Interviewer: A phenylalanine on one of the target's helices stands out at this site. What are we working with?

Designer: The target is a DUF190 domain-containing protein from Alphaproteobacteria, and the design is a 71-residue helical minibinder. All structures and effects come from a prediction model, so real binding may differ.

Interviewer: Here is the target: MAISFFGHCALPPSEAALLLGEIRGMHPDWFSNVFRMTEAHVPSEPFGKDIARGFGIEAKSGFSLHVIDKSRLDEAMQALDELYRLFGIDKLVITREMDSIHPPPAD

And the starting binder, our first baseline: NEELSEEEEERYLKIEHAYKVFKRYVKLVMRELQDMIDNGEDLTPEKLRNFRSRLIDIREWFIKQIEEALQ

Predicted complex (target, then binder):
Amino acid sequence: MAISFFGHCALPPSEAALLLGEIRGMHPDWFSNVFRMTEAHVPSEPFGKDIARGFGIEAKSGFSLHVIDKSRLDEAMQALDELYRLFGIDKLVITREMDSIHPPPAD
Amino acid sequence: NEELSEEEEERYLKIEHAYKVFKRYVKLVMRELQDMIDNGEDLTPEKLRNFRSRLIDIREWFIKQIEEALQ
Repeated sequence: MAISFFGHCALPPSEAALLLGEIRGMHPDWFSNVFRMTEAHVPSEPFGKDIARGFGIEAKSGFSLHVIDKSRLDEAMQALDELYRLFGIDKLVITREMDSIHPPPAD
Repeated sequence: NEELSEEEEERYLKIEHAYKVFKRYVKLVMRELQDMIDNGEDLTPEKLRNFRSRLIDIREWFIKQIEEALQ
């Protein structure tokens, strides 16, 4: 497992699941062949919420993304940008593992 | 991974996630304790019980993740 990201989401799991389903529908190839993305889940209380708070967000849900095709890493980065755009930067912080924030798109 | 069964891969991902949560949370707790020491803050019994409780809770949560993966 080489490259992983974690989404810390300010929306409850049911609302996050709708947006994750939407992006899977818009980009089925990405989320079948470039990433493996988990379903939205409730963060571990209080651990997941405390971790997310350290990254600047009050998380109500979380999900993981695992790069499964490193030859398409530019598409993986595009997918992270689209997740930020779909959720809004006030509703989502994506971290590289649990270590650092993956920055949202400049615009 | 293509060589692992779907069940084995799910188990690895669950444990890897739990490990990273464990590491990050312990780091946060230890940072808080170190900051209190460095600043000369009172380590009241209540605060010490809180640190103990948080460390016990994350340990028990991590063990539970391992136990669930063994099922």

The first trial puts tyrosine in place of Lys20 and alanine in place of Arg54. What do those binder residues touch?

Designer: Lys20, on helix 1, forms a salt bridge with target Glu97; Arg54, on helix 2, has no steady partner. The pair is expected to reduce affinity. No reliable pose emerges, perhaps because tyrosine cannot pair charges.

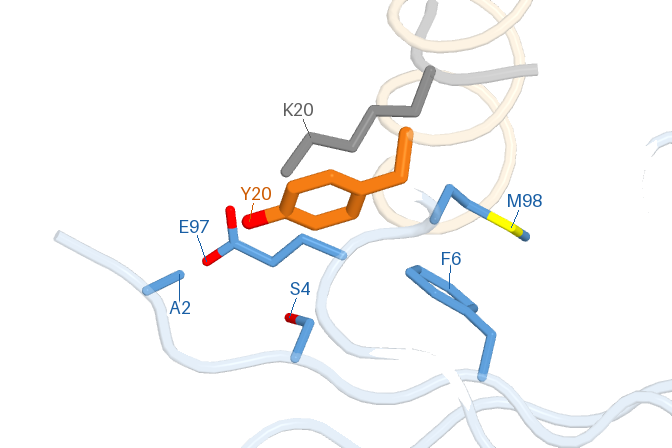
Tyrosine in place of Lys20 near target Phe6, Glu97 and Met98, with old side chains gray, new ones orange and target residues blue. These views use one predicted model apiece and draw its polar contacts as dashes; the text follows the consensus of the predictions, so the two can differ.

Interviewer: What about proline in place of Glu16 and methionine in place of Lys20?

Designer: Glu16 only grazes target Met1, while Lys20 holds its bridge. Predicted affinity is essentially unchanged. Met20 lies against target Glu97 and Met98, and binder Lys23 takes over the bridge, possibly compensating. We keep the baseline.

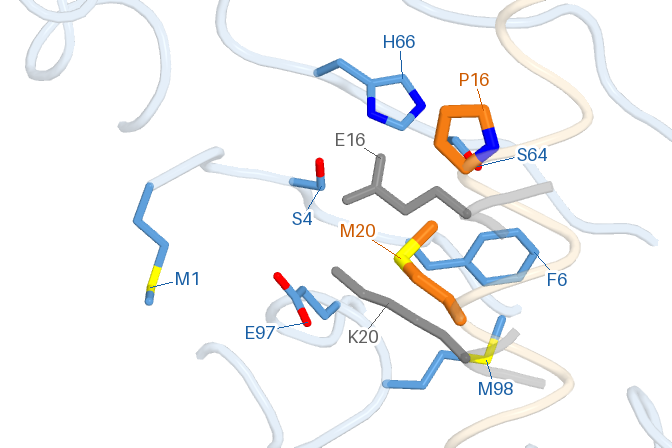
Proline in place of Glu16 and methionine in place of Lys20, near target His66, Glu97 and Met98.

Interviewer: Leucine in place of Glu16, with glycine in place of Leu28?

Designer: Glu16 is peripheral, but Leu28 rests on target Ile51. This is a poorer predicted binder, with uncertain placement. Glycine may both remove packing and loosen the helix.

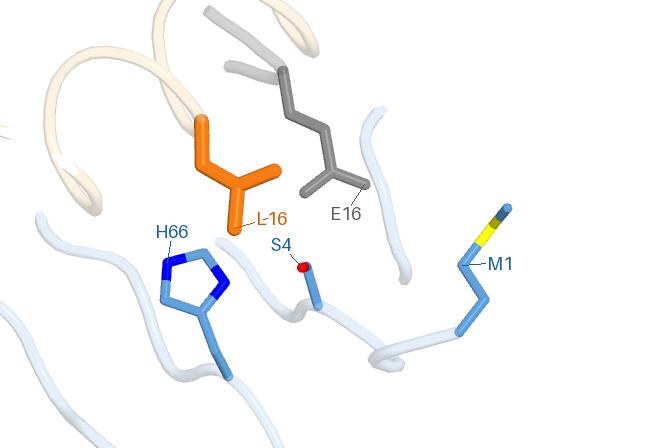
Leucine in place of Glu16, near target Ser4 and His66.

Interviewer: Phenylalanine in place of His17, and arginine in place of Lys23?

Designer: His17 meets target Phe6; Lys23 has no stable contact. These mutations are expected to enhance affinity greatly, and become the baseline. Phe17 touches both Phe6 and Met98 of the target, whose greasy surfaces probably suit a nonpolar ring. Arg23 hydrogen-bonds to the target's Glu97 backbone and pairs with its Asp99, as binder Lys27 now does too. Either mutation could be responsible.

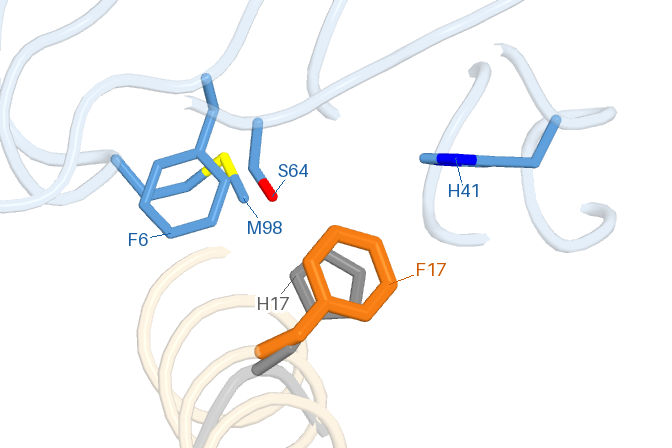
Phenylalanine in place of His17, near target Phe6, His41 and Met98.

Interviewer: Valine in place of Leu13, isoleucine in place of Glu16 and glutamate in place of Arg24?

Designer: Leu13 covers target His66, Glu16 now hydrogen-bonds to target Ser4, and Arg24 lies across target Ile51, Phe55 and Met98. Predicted affinity falls sharply, leaving no dependable pose. Target Asp99 may repel the new glutamate.

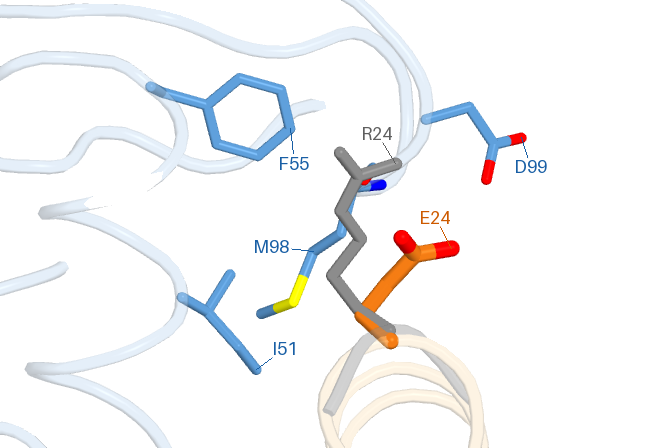
Glutamate in place of Arg24, near target Ile51, Met98 and Asp99.

Interviewer: Asparagine in place of both Glu16 and Arg24, and phenylalanine in place of both Tyr25 and Leu28?

Designer: Besides the contacts described, Tyr25 sits against target Phe47 and Asp50. The result is a much poorer predicted binder, without a clear pose. Asparagine at 24 may be too polar for its neighbours.

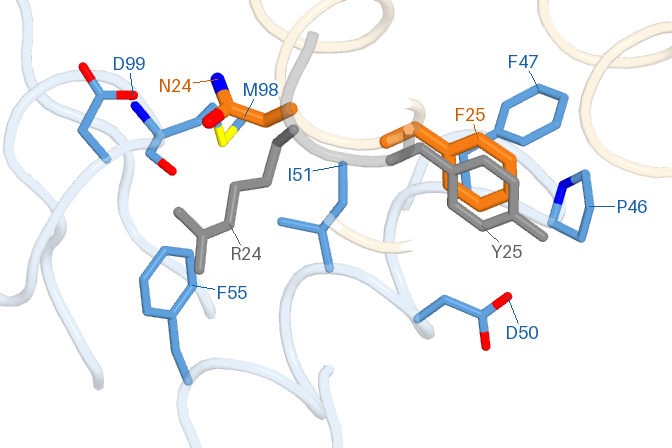
Asparagine in place of Arg24 and phenylalanine in place of Tyr25, near target Phe47 and Ile51.

Interviewer: Leucine in place of Lys20, glutamate in place of Arg23, tryptophan in place of Tyr25 and phenylalanine in place of Ile58?

Designer: The first two bind the target's acidic loop; the others flank its Phe47. This set is expected to reduce affinity steeply. Docking becomes uncertain, plausibly through charge repulsion and crowding.

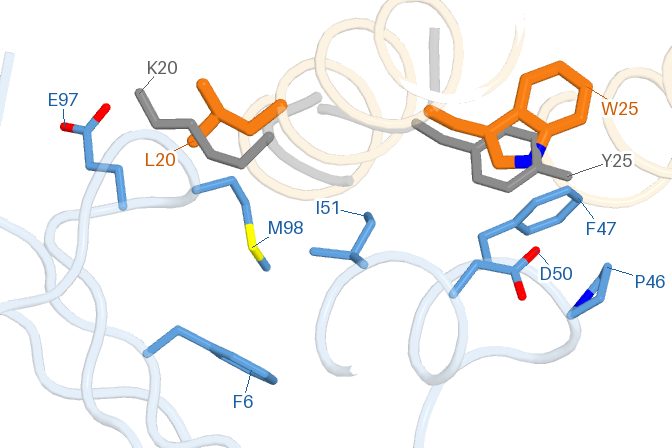
Leucine in place of Lys20 and tryptophan in place of Tyr25, near target Phe47 and Glu97.

Interviewer: Threonine in place of Leu13, and leucine in place of Ile58?

Designer: They touch target His66 and Phe47 respectively. The variant is a far poorer predicted binder. Both contacts survive, and binder Tyr25 gains a hydrogen bond to target Asp50, but binder Glu16 and Arg23 lose their hydrogen bonds and Lys27 its salt bridge. Helix 1 may have shifted.

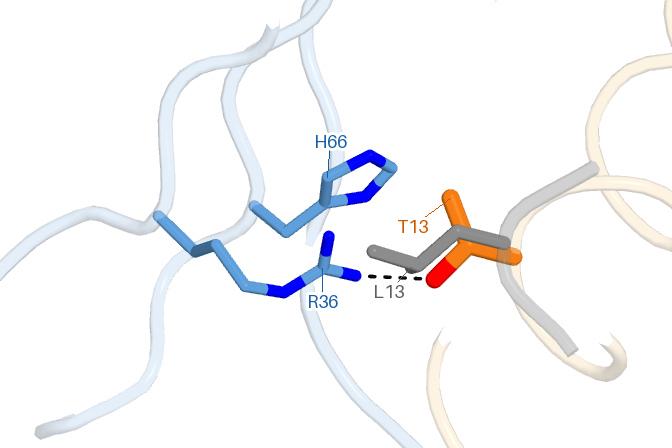
Threonine in place of Leu13, near target Arg36 and His66.

Interviewer: Phenylalanine in place of Leu13, methionine in place of Lys20, histidine in place of Arg24 and proline in place of Ile58?

Designer: Their target partners include His66, Glu97, Met98 and Phe47, in that order. Expected affinity drops heavily, and no pose is convincing. Proline could disrupt helix 2.

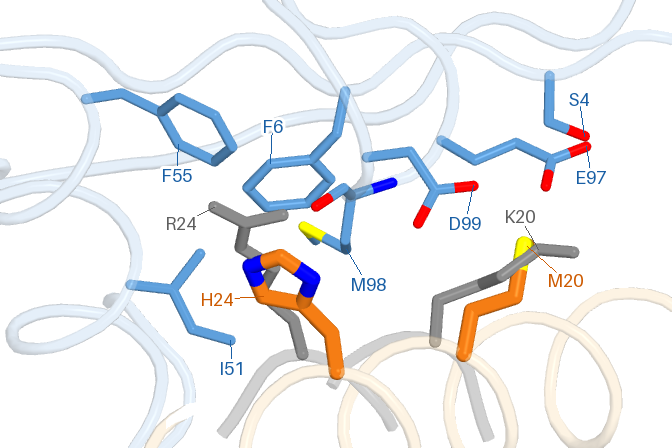
Methionine in place of Lys20 and histidine in place of Arg24, near target Glu97 and Met98.

Interviewer: Histidine in place of both Phe17 and Tyr25, with asparagine in place of Arg23?

Designer: The rings meet target Phe6 and Phe47; Arg23 pairs with target Asp99. We get a much poorer predicted binder that docks unreliably, probably from losing nonpolar surface and charge together.

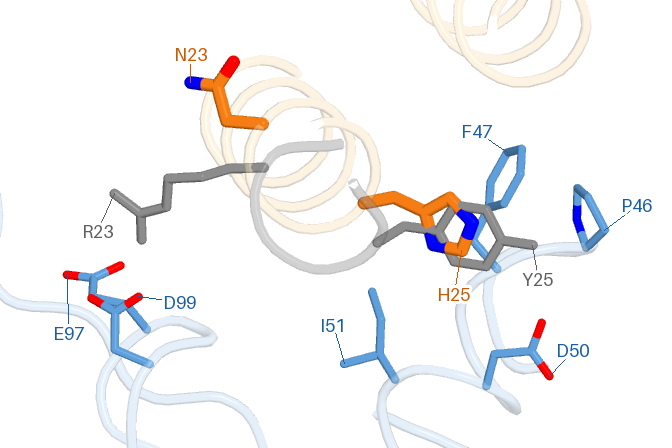
Asparagine in place of Arg23 and histidine in place of Tyr25, near target Phe47 and Asp99.

Interviewer: Alanine in place of both Leu13 and Lys27?

Designer: Leu13 leans on target His66, and Lys27 bridges to target Asp99. Trimming them is expected to reduce affinity greatly. The pose is unresolved; alanine presumably reaches neither partner.

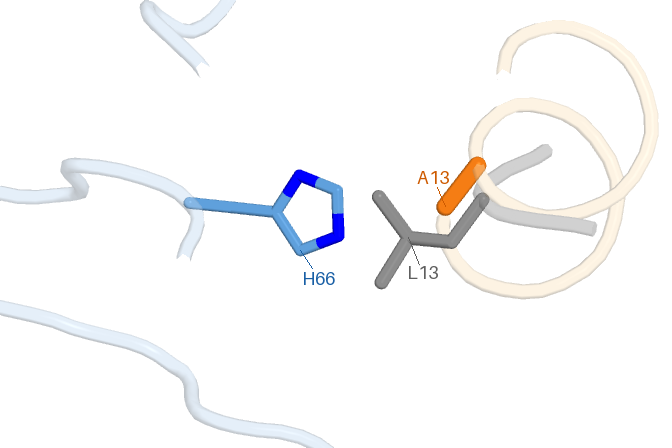
Alanine in place of Leu13, near target His66.

Interviewer: Serine in place of Glu16, asparagine in place of Lys20 and glutamate in place of Tyr25?

Designer: They contact target Ser4, Glu97 and Phe47 respectively. Predicted binding is far weaker, with no trustworthy pose. Glutamate would bring negative charge beside target Asp50.

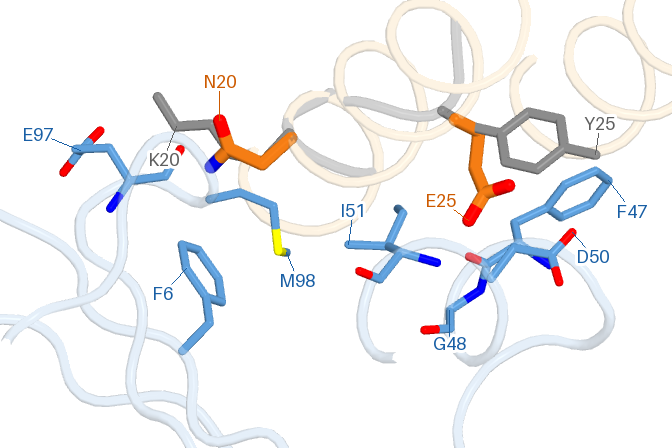
Asparagine in place of Lys20 and glutamate in place of Tyr25, laid onto the baseline pose near target Phe47, Asp50 and Glu97.

Interviewer: Arginine in place of Leu13, and alanine in place of Arg54?

Designer: Leu13 meets target His66, while Arg54 just brushes target Asp50. This too is a much poorer predicted binder, its placement unclear. Target Arg36 may repel the incoming arginine.

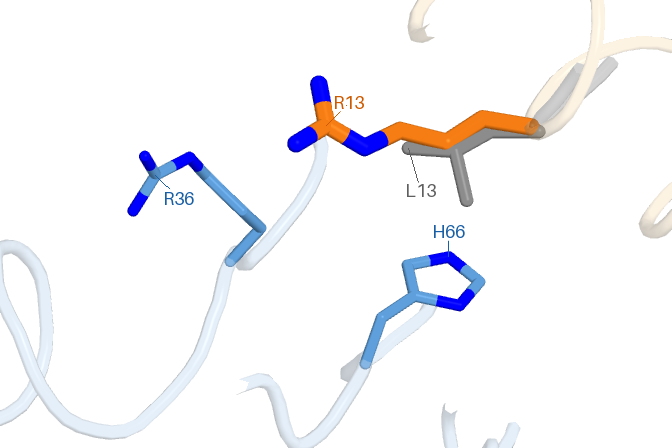
Arginine in place of Leu13, laid onto the baseline pose near target Arg36 and His66.

Interviewer: Leucine in place of Glu9, tyrosine in place of Leu13 and alanine in place of Arg24?

Designer: Glu9 pairs with target Arg36, Leu13 covers target His66, and Arg24 adds a hydrogen bond to target Asp99's backbone to its packing. The trio is expected to enhance affinity and becomes the baseline. Tyr13 spans target Arg36 and His66, whose flat groups may welcome a ring. Leu9 scarcely reaches Arg36, but binder Glu6 and Glu10 now pair with it. Ala24 still touches target Ile51 and Met98, perhaps allowing a closer fit, though binder Leu28 leaves Ile51. The credit cannot be divided.

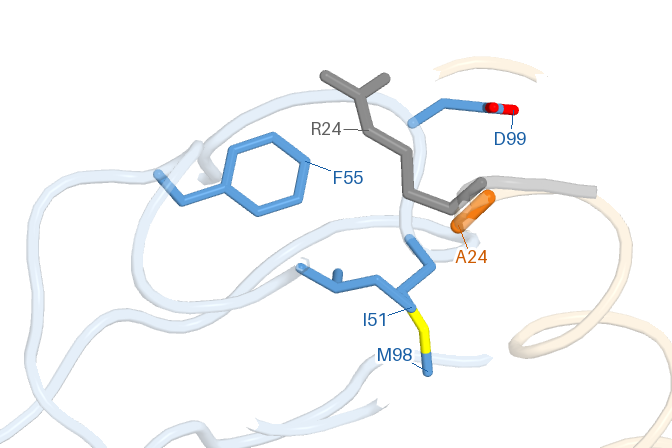
Alanine in place of Arg24, near target Ile51, Phe55 and Met98.

Interviewer: Tyrosine in place of Leu9, glutamate in place of Tyr25 and isoleucine in place of Arg54?

Designer: Only Tyr25 has substantial contacts, with target Phe47, Asp50 and Ile51. Predicted affinity plunges, and the pose is doubtful. Again, an acid replacing that ring is a plausible cause.

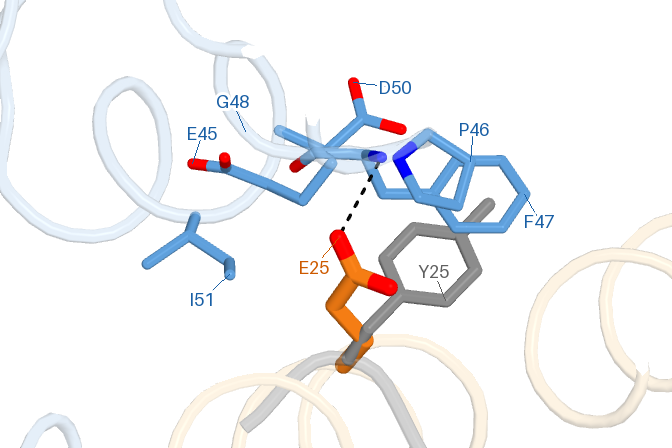
Glutamate in place of Tyr25, near target Phe47, Asp50 and Ile51.

Interviewer: Arginine in place of Leu28, and valine in place of Trp61?

Designer: Leu28 now adjoins target Asp50; Trp61 covers target Ser44 and Phe47. The mutations make a far poorer predicted binder with no settled pose. Valine probably cannot replace such a broad ring.

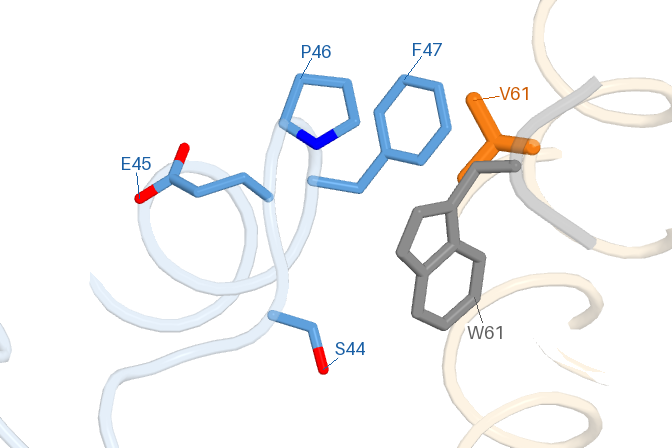
Valine in place of Trp61, near target Ser44 and Phe47.

Interviewer: Threonine in place of Val26, aspartate in place of Ser53, alanine in place of Asp57 and isoleucine in place of Glu67?

Designer: Only Asp57 steadily touches the target, at Phe47. This is a better predicted binder and the new baseline. Ala57 keeps that contact, and the other three remain off the interface. Removing charge beside the ring may help, but the contacts alone don't explain the gain.

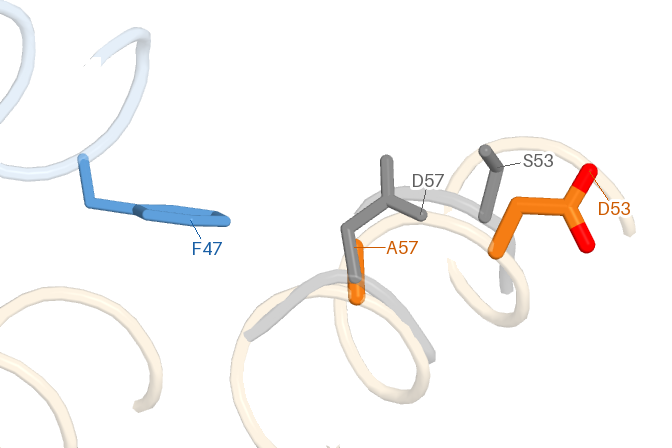
Aspartate in place of Ser53 and alanine in place of Asp57, shown with target Phe47.

Interviewer: Aspartate in place of Glu6, valine in place of Ala24, serine in place of Tyr25 and asparagine in place of Leu28?

Designer: Glu6 pairs with target Arg36; the others line the target's Phe47–Ile51 stretch. The combination is expected to reduce affinity severely. No firm pose remains, possibly because small polar side chains leave that stretch uncovered.

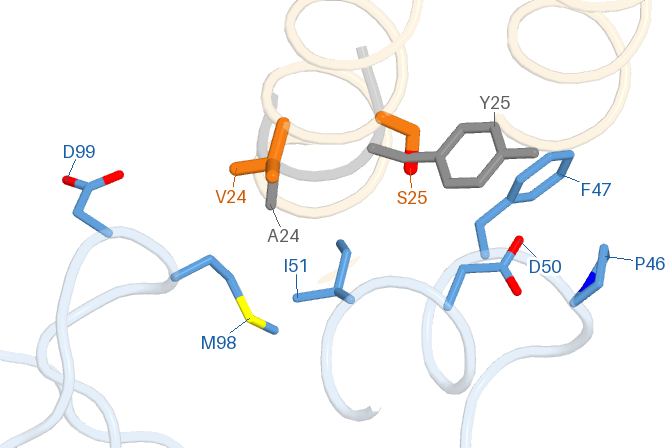
Valine in place of Ala24 and serine in place of Tyr25, near target Phe47, Ile51 and Met98.

Interviewer: Which design comes out best?

Designer: The baseline with Leu9, Tyr13, Phe17, Arg23, Ala24, Thr26, Asp53, Ala57 and Ile67, a far better predicted binder than the start: NEELSEEELERYYKIEFAYKVFRAYTKLVMRELQDMIDNGEDLTPEKLRNFRDRLIAIREWFIKQIIEALQ

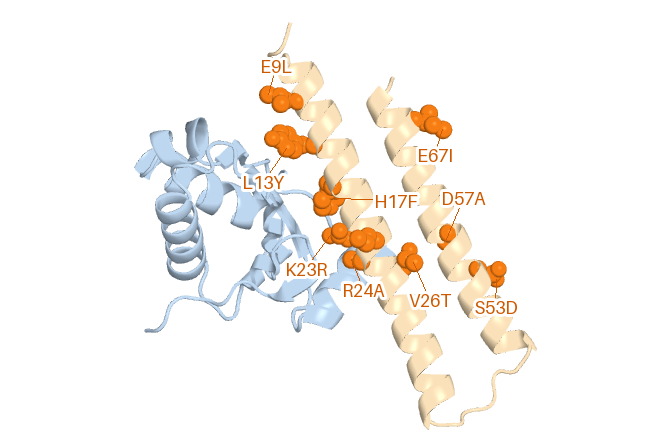
The final complex, with the target pale blue, the binder pale orange and mutated side chains as orange spheres.

Interviewer: What does this target want?

Designer: The predictions favor a nonpolar core with matched charges around it. Binder Tyr25, Ala57, Ile58 and Trp61 surround target Phe47. Binder Phe17 covers target Phe6 and Met98, while compact Val21 and Ala24 meet target Ile51 and Met98. Binder Tyr13 spans target Arg36 and His66, and Glu16 hydrogen-bonds to target Ser4 and His66. Acids at binder positions 6 and 10 face target Arg36; bases at 20, 23 and 27 face target Glu97 and Asp99.

They disfavor acids at binder positions 23 to 25, small or positive side chains at 13, and losing the rings at 25 and 61. Every trial combines mutations, so each preference remains an inference.